Engineer: The target is an oxidoreductase-like domain-containing protein from Comamonadaceae.

Target sequence: MATPARAVDGESAQQMFLALQQRAANAGITLRNPPPEPTTCCGRGCNGCVWEGFLDAAEYWRQEALLQLQG

Starting nanobody, numbered sequentially: EVQLVESGGGLVQPGRSLTLSCAASGYTSDYDLLGWYRQAPGKQRELVAAIFRERIDYADSVKGRFTISRDNAKNSIYLQMNSLRPEDTALYYCAKGYGYPGGLWSERAMTYWGQGTQVTVSS

Computed backbone of the complex, before any changes:
């Protein structure tokens, strides 16, 4: 089964969250809730770091989820 | 949109206590990095205390006197300030960013900031 890639934007993050959440549900595994997508501006001029922080946290969530699913 | 509203500041005598509150609107998650910063006149803004999950970090100058706490049900954090000194006089800001294990706890990680609440410690 293909492993979802690291998210690079909000859309790929949501797709990755859903894919791993579905795999966990099928395996009876409870995952930590993923970080919520930012609610501020569209990523231009918003101190760019809000989206950078979200995507870093999403990647950490992805890694934690993959570790739980290995078992 | 995430909004942070500080309250609880005021004028107090040295040795007294204050509790600051910060109410956050918007999302809540296990990836929230939350903190208090302060800026005295003529100085750079500095970390006072930060919290991520069960981990807490304090500036050395406030250890043992200040306590950060969090109430997830109210989407709020607090700063209990005891044994206040004139050097604690500053504008106190609540801040929020995305955290993760092994991530940086620097001011740069804080992407949402409140307007600040003034604390003045004077005789």
């Amino acid at each position: 089964m293909a492993t979802p890639a690291r998210a690079v934007d909000g859309e790929s993050a949501q797709q990755m969250f859903l894919a791993l959440q579905q795999r966990a549900a099928n395996a009876g595994i409870t995952l930590r809730n993923p970080p919520p997508e930012p609610t501020t501006c569209c990523g231009r001029g918003c101190n760019g770091c809000v989206w950078e922080g979200f995507l870093d946290a999403a990647e950490y969530w992805r890694q934690e989820a993959l570790l739980q699913l290995q078992g | 949109e995430v909004q942070l509203v500080e309250s609880g500041g005021g004028l107090v005598q040295p040795g007294r206590s204050l509790t600051l509150s910060c109410a956050a609107s918007g999302y809540t998650s296990d990836y929230d990095l939350l903190g208090w910063y302060r800026q005295a006149p003529g100085k750079q803004r500095e970390l006072v205390a930060a919290i991520f999950r069960e981990r807490i970090d304090y500036a050395d100058s406030v250890k043992g006197r200040f306590t950060i706490s969090r109430d997830n049900a109210k989407n709020s954090i607090y700063l209990q300030m005891n044994s206040l000194r004139p050097e604690d006089t500053a504008l106190y800001y609540c801040a929020k960013g995305y955290g993760y294990p092994g991530g940086l706890w620097s001011e740069r990680a804080m992407t949402y900031w409140g307007q600040g609440t003034q604390v003045t410690v004077s005789s």

Analyst: All structures and mutation effects here come from computational prediction, not measurement.

Engineer: The first step is Y31F. In CDR1, Tyr31 lies against the target's Arg32, Pro34, Pro35, Ala57 and Trp61 and hydrogen-bonds to its Glu64. Is the variant a stronger binder than the start, or a weaker one?

Analyst: A weaker one, by prediction, with no dependable binding pose. Phenylalanine keeps the ring, so the hydroxyl appears to matter, though not necessarily through that particular bond.

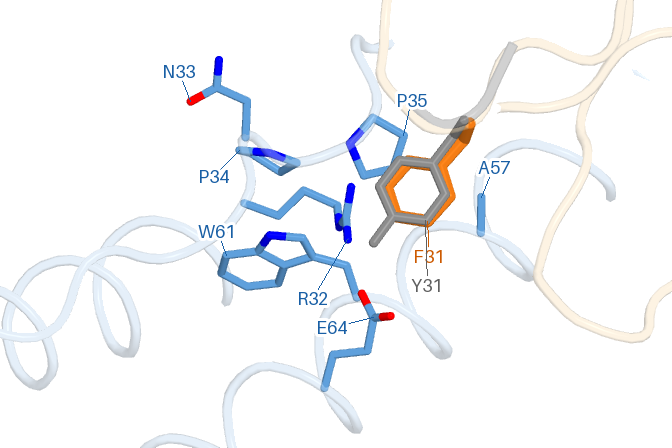
Y31F overlaid on the earlier pose, with the old side chain gray, the new one orange, and target residues, including Arg32, Trp61 and Glu64, blue. Only one of the repeated predictions is pictured each time, with dashes for its possible hydrogen bonds; the text counts only contacts that most of the models share.

Engineer: In CDR2, Arg53 forms a salt bridge with target Glu64 but also touches the like-charged target Arg32. Is R53W expected to increase affinity?

Analyst: No; a large decrease is expected, and the nanobody cannot be placed reliably. Tryptophan probably suits this charged patch poorly, being bulky and unable to form a salt bridge.

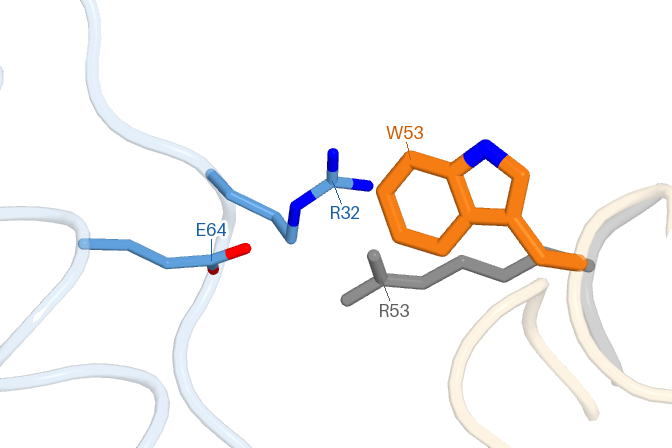
R53W on the earlier pose, beside target Arg32 and Glu64.

Engineer: Tyr98 in CDR3 contacts the target's Pro35, Pro38, Gly53, Phe54 and Ala57, and hydrogen-bonds to its Pro36 backbone. How does Y98V alter recognition?

Analyst: Predicted recognition worsens sharply, leaving no convincing pose. Valine is likely too short to span the target's proline-rich loop and helix, and it has no hydroxyl to offer the backbone.

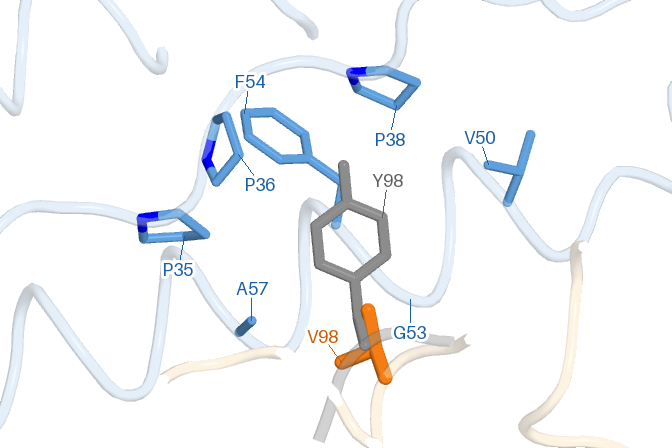
Y98V on the earlier pose, near target Pro36, Pro38 and Phe54.

Engineer: Tyr27 in CDR1 rests on target Pro36. Does Y27F make a stronger binder or a weaker one?

Analyst: Neither; it is predicted to bind about equally. Phenylalanine still meets that proline, suggesting the ring is sufficient here. The starting sequence remains the working design.

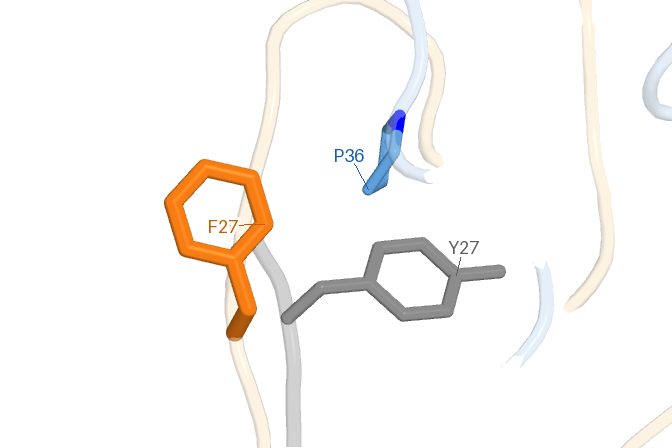
Y27F beside target Pro36.

Engineer: Ala109 in CDR3 has no consistent contact with the target. Is A109Y expected to increase affinity?

Analyst: Yes, an increase is expected, and A109Y enters the working design. The tyrosine touches target Cys49 and hydrogen-bonds to target Glu52, plausibly reaching surface that alanine cannot. Other contacts rearrange: binder Phe52 and Arg108 pick up target Ala57 and Cys49 respectively, binder Tyr31 trades packing against target Pro34 and Ala57 for Glu64, and binder Tyr98 leaves target Pro35.

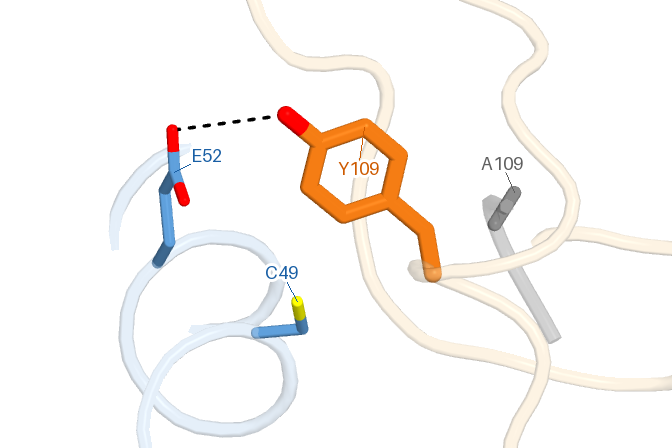
A109Y with target Cys49 and Glu52.

Engineer: Pro101 in CDR3 now sits against Asp56 on the target helix. How does P101G alter recognition?

Analyst: Modelled recognition becomes much worse, and the pose is uncertain. Proline restricts the backbone while glycine frees it, so the loop may lose a shape it needs.

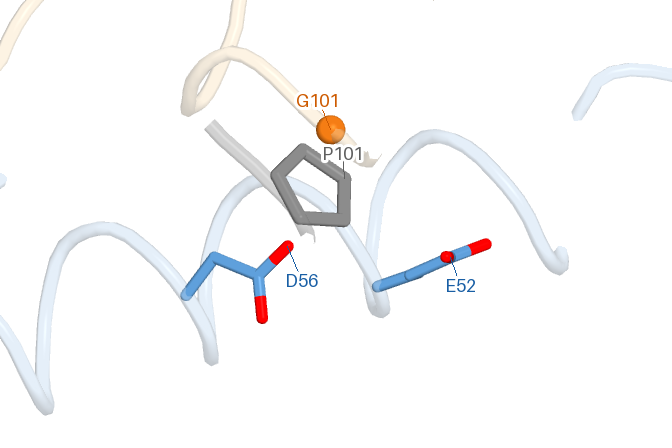
P101G with target Glu52 and Asp56.

Engineer: Arg108 in CDR3 touches target Cys49. Is the R108W variant stronger or weaker than the working design?

Analyst: Far weaker, as predicted, with no well-defined complex. A broad, rigid ring may fit poorly where a flexible, positive side chain can lie near the target's acidic helix.

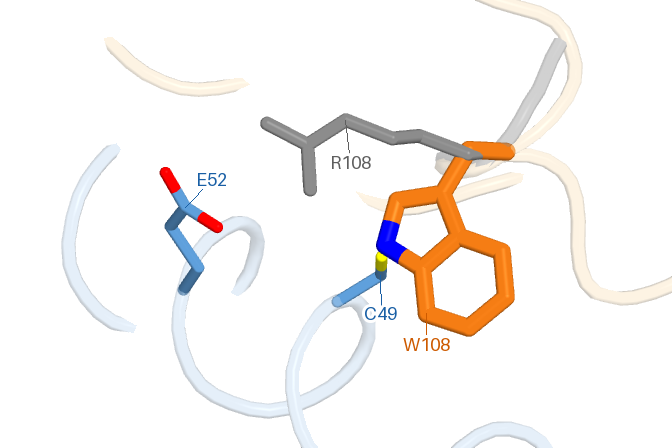
R108W on the earlier pose, near target Cys49 and Glu52.

Engineer: In CDR1, Tyr27 touches target Pro36, while Tyr31 contacts the target's Arg32, Pro35, Tyr60 and Trp61 and bonds to its Glu64. Is Y27V+Y31V expected to raise affinity?

Analyst: No; a steep drop is expected, and no reliable pose emerges. Small branched side chains probably cannot cover what the rings cover, although the two mutations' effects cannot be separated.

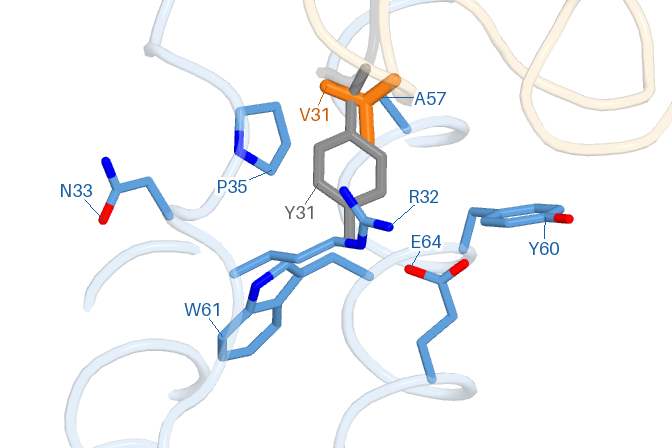
Y31V on the earlier pose, near target Arg32, Pro35 and Trp61.

Engineer: Phe52 in CDR2 meets target Ala57 and Tyr60, and Tyr98 in CDR3 now meets target Val50 and Gly53. How does F52I+Y98N alter recognition?

Analyst: It worsens greatly in the prediction, which settles on no clear pose. Losing aromatic packing along the helix is a plausible cause and agrees with Y98V, but neither mutation can be blamed individually.

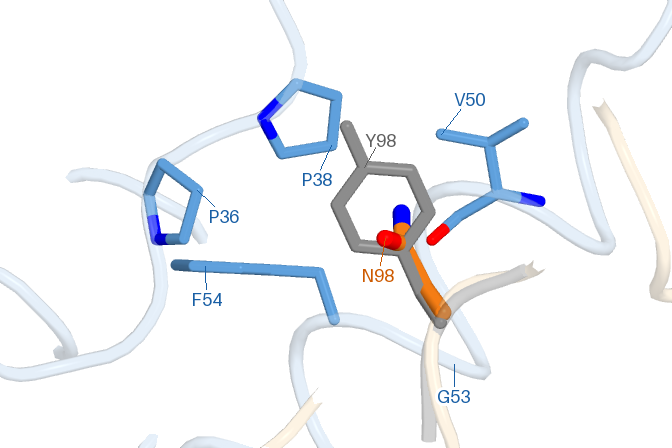
Y98N on the earlier pose, near target Val50, Gly53 and Phe54.

Engineer: Y31H puts histidine in place of the CDR1 tyrosine lying between target Pro35 and Trp61. Is that a stronger binder or a weaker one?

Analyst: A much weaker one is predicted, without a trustworthy pose. Histidine is aromatic and can form hydrogen bonds, but its smaller, more polar ring apparently cannot stand in for tyrosine.

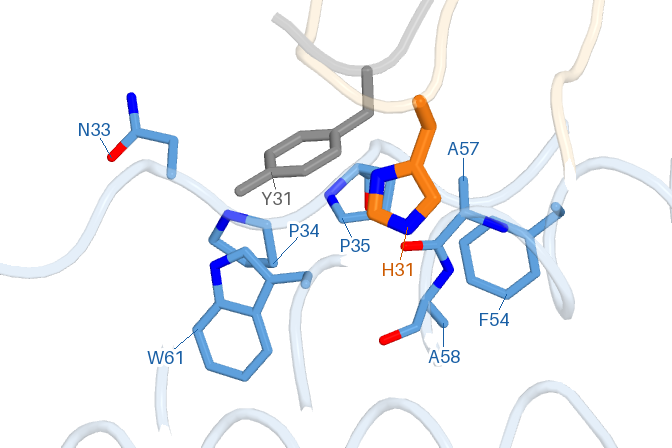
Y31H on the earlier pose, near target Pro35, Ala57 and Trp61.

Engineer: Y31F+P101Y changes that same tyrosine along with the CDR3 proline touching target Asp56. Is affinity expected to increase?

Analyst: No; a large decrease is expected, and the placement is unresolved. Y31F is already unfavorable alone, and losing the proline may also disturb CDR3, but its share is unknown.

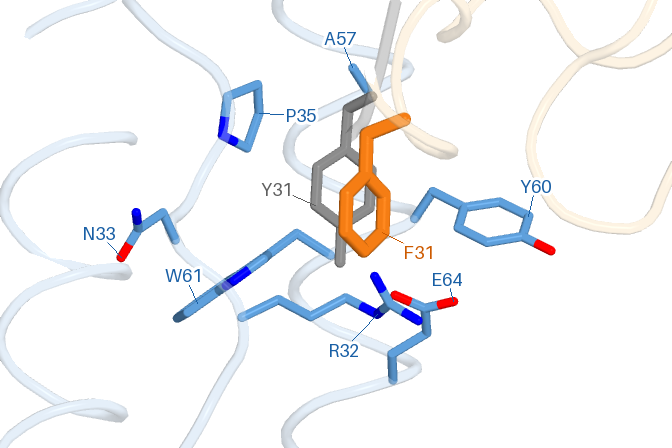
Y31F from the paired mutation on the earlier pose, near target Arg32, Trp61 and Glu64.

Engineer: Binder Arg53 lies against target Arg32 and Tyr60 and pairs with target Glu64. How does the charge reversal R53D alter recognition?

Analyst: Computed recognition worsens. The aspartate forms a salt bridge with target Arg32, and both touches and hydrogen-bonds to target Tyr60, while binder Tyr31 gains a bond to that arginine. However, the original salt bridge disappears, and binder Ser29, Tyr31 and Arg108 each lose packing. Those losses may outweigh the new pairing.

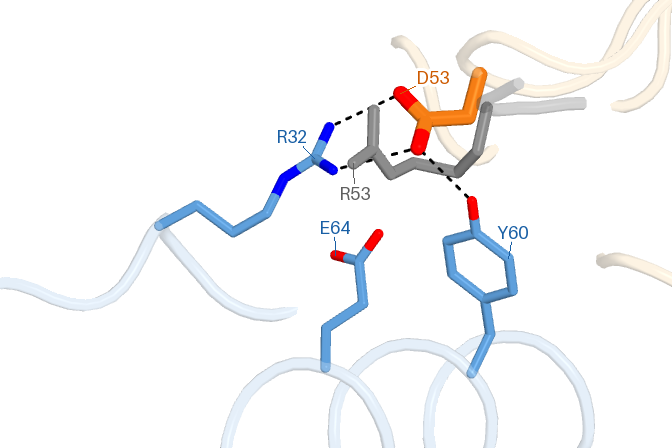
R53D with target Arg32, Tyr60 and Glu64.

Engineer: P101E places glutamate where the CDR3 proline meets target Asp56. Is the variant stronger or weaker?

Analyst: Far weaker, by prediction. The nanobody adopts a different pose, in which the glutamate finds no lasting partner. Loss of proline's shape is a likely cause, perhaps compounded by repulsion from the acidic helix.

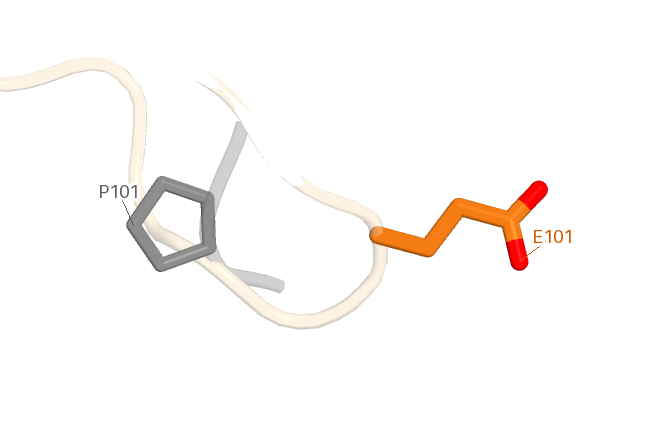
P101E, with the old binder overlaid on the new pose and no target residue near enough to draw.

Engineer: Asp30 in CDR1 forms a salt bridge with target Arg32. Is D30Y expected to increase affinity?

Analyst: Yes, a gain is expected, so D30Y joins A109Y in the working design. The ring lies against that arginine, which may be worth more than a salt bridge competing with water. The pose also shifts: binder Tyr31 regains target Pro34 and Ala57 but leaves target Tyr60 and Glu64, hydrogen bond included. Binder Arg45 also approaches the like-charged target Arg44.

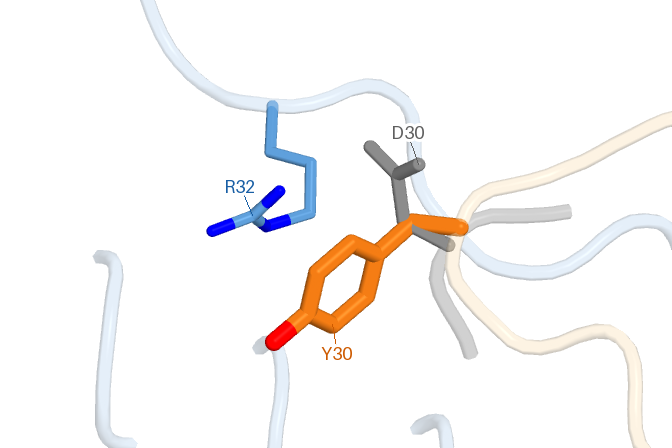
D30Y beside target Arg32.

Engineer: Binder Tyr31 now contacts target Arg32, Pro34, Pro35, Ala57 and Trp61 without that hydrogen bond. How does Y31F alter recognition in this setting?

Analyst: Predicted recognition worsens severely, and no pose is credible. The hydroxyl seems important even without a bond to target Glu64, and the contacts do not explain why.

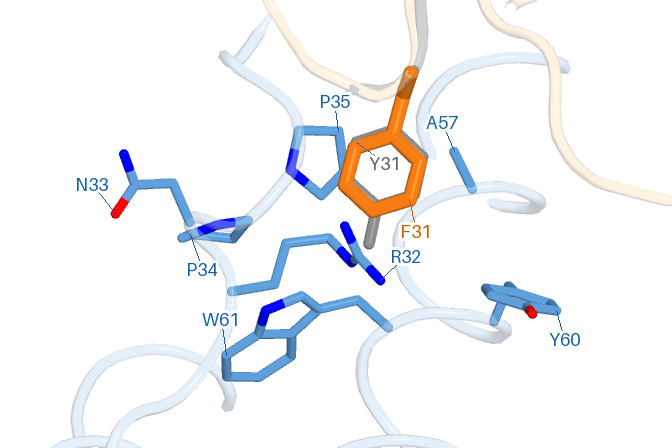
Y31F on the earlier pose, near target Pro34, Pro35 and Trp61.

Engineer: Binder Pro101 now rests against target Tyr60. Does P101K give a stronger binder or a weaker one?

Analyst: A far weaker one is expected, with its position on the target unclear. Glycine, glutamate and lysine all fare badly, which points to a need for proline's geometry more than for any charge.

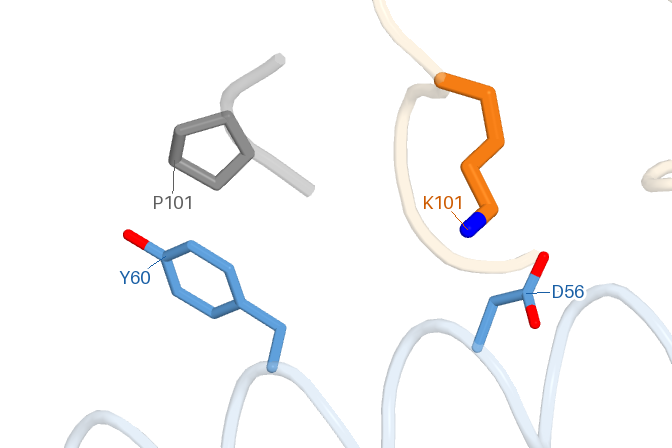
P101K on the earlier pose, near target Asp56 and Tyr60.

Engineer: Tyr100 in CDR3 covers Asp56, Ala57 and Tyr60 on the target helix. Is Y100M expected to increase affinity?

Analyst: No; a large fall is expected. Methionine gives up that packing and makes only a backbone hydrogen bond to target Asp56. Binder Arg108 loses contact with target Glu52, and binder Tyr109 and Tyr112 lose hydrogen bonds, although binder Tyr31 recovers target Tyr60 and Glu64. A flat ring here probably helps seat the rest of CDR3.

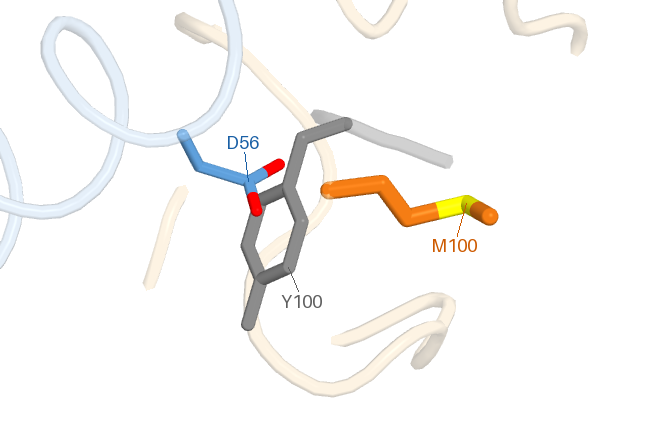
Y100M near target Asp56, with the old binder overlaid on the new pose.

Engineer: Y100F+L104P changes the same helix-facing tyrosine together with Leu104, a CDR3 residue with no persistent target contact. How does the pair alter recognition?

Analyst: Predicted recognition improves, and both mutations are kept. Phe100 still covers target Asp56, Ala57 and Tyr60, while binder Pro104 makes no regular contact. The hydroxyl looks dispensable and proline may stiffen the loop, but the contacts do not explain the gain, and neither mutation can take sole credit.

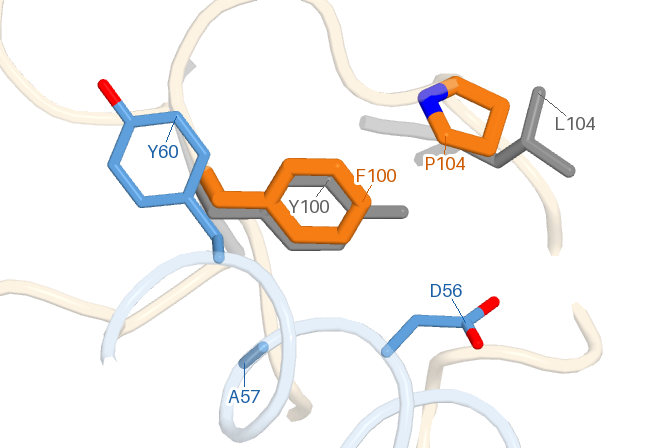
Y100F+L104P with target Asp56, Ala57 and Tyr60.

Engineer: Which design ranks highest overall?

Analyst: The one carrying D30Y+Y100F+L104P+A109Y. It is predicted to bind far better than the start, and its interface is modelled with confidence.

Final sequence: EVQLVESGGGLVQPGRSLTLSCAASGYTSYYDLLGWYRQAPGKQRELVAAIFRERIDYADSVKGRFTISRDNAKNSIYLQMNSLRPEDTALYYCAKGYGFPGGPWSERYMTYWGQGTQVTVSS

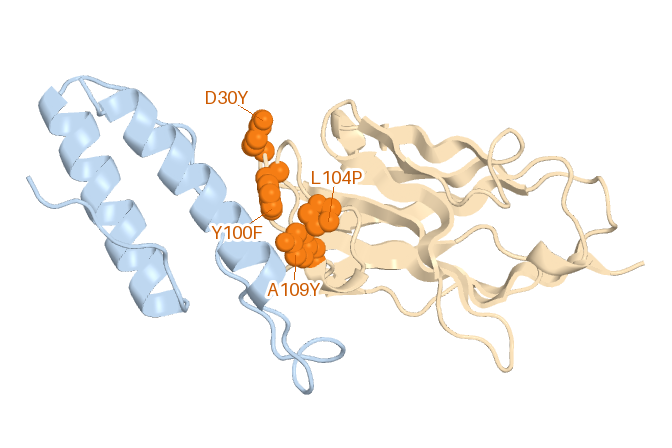
The final complex, with the target pale blue, the binder pale orange and side chains that differ from the start as orange spheres.

Engineer: What does this target want from a binder?

Analyst: The predictions favor aromatic rings across its proline-rich loop and neighboring helix. Binder Tyr31 and Tyr98 touch both, with Tyr98 also bonding to the loop's backbone. Binder position 31 prefers tyrosine specifically, whereas positions 27 and 100 accommodate phenylalanine, the latter seen only alongside Pro104. Tyrosine is also favored at binder position 30, against target Arg32, and at 109, where it finally lies along target Glu52 and Gly53 and hydrogen-bonds to target Asp56.

Around those rings, the predictions favor keeping binder Pro101, probably for loop shape, and Arg108, which ends up in a salt bridge with target Glu52. Binder Arg53 outranks both tryptophan and aspartate, though it has no steady contact in the final complex. They disfavor exchanging the interface rings for small or flexible side chains, replacing Pro101, or putting tryptophan in place of either arginine.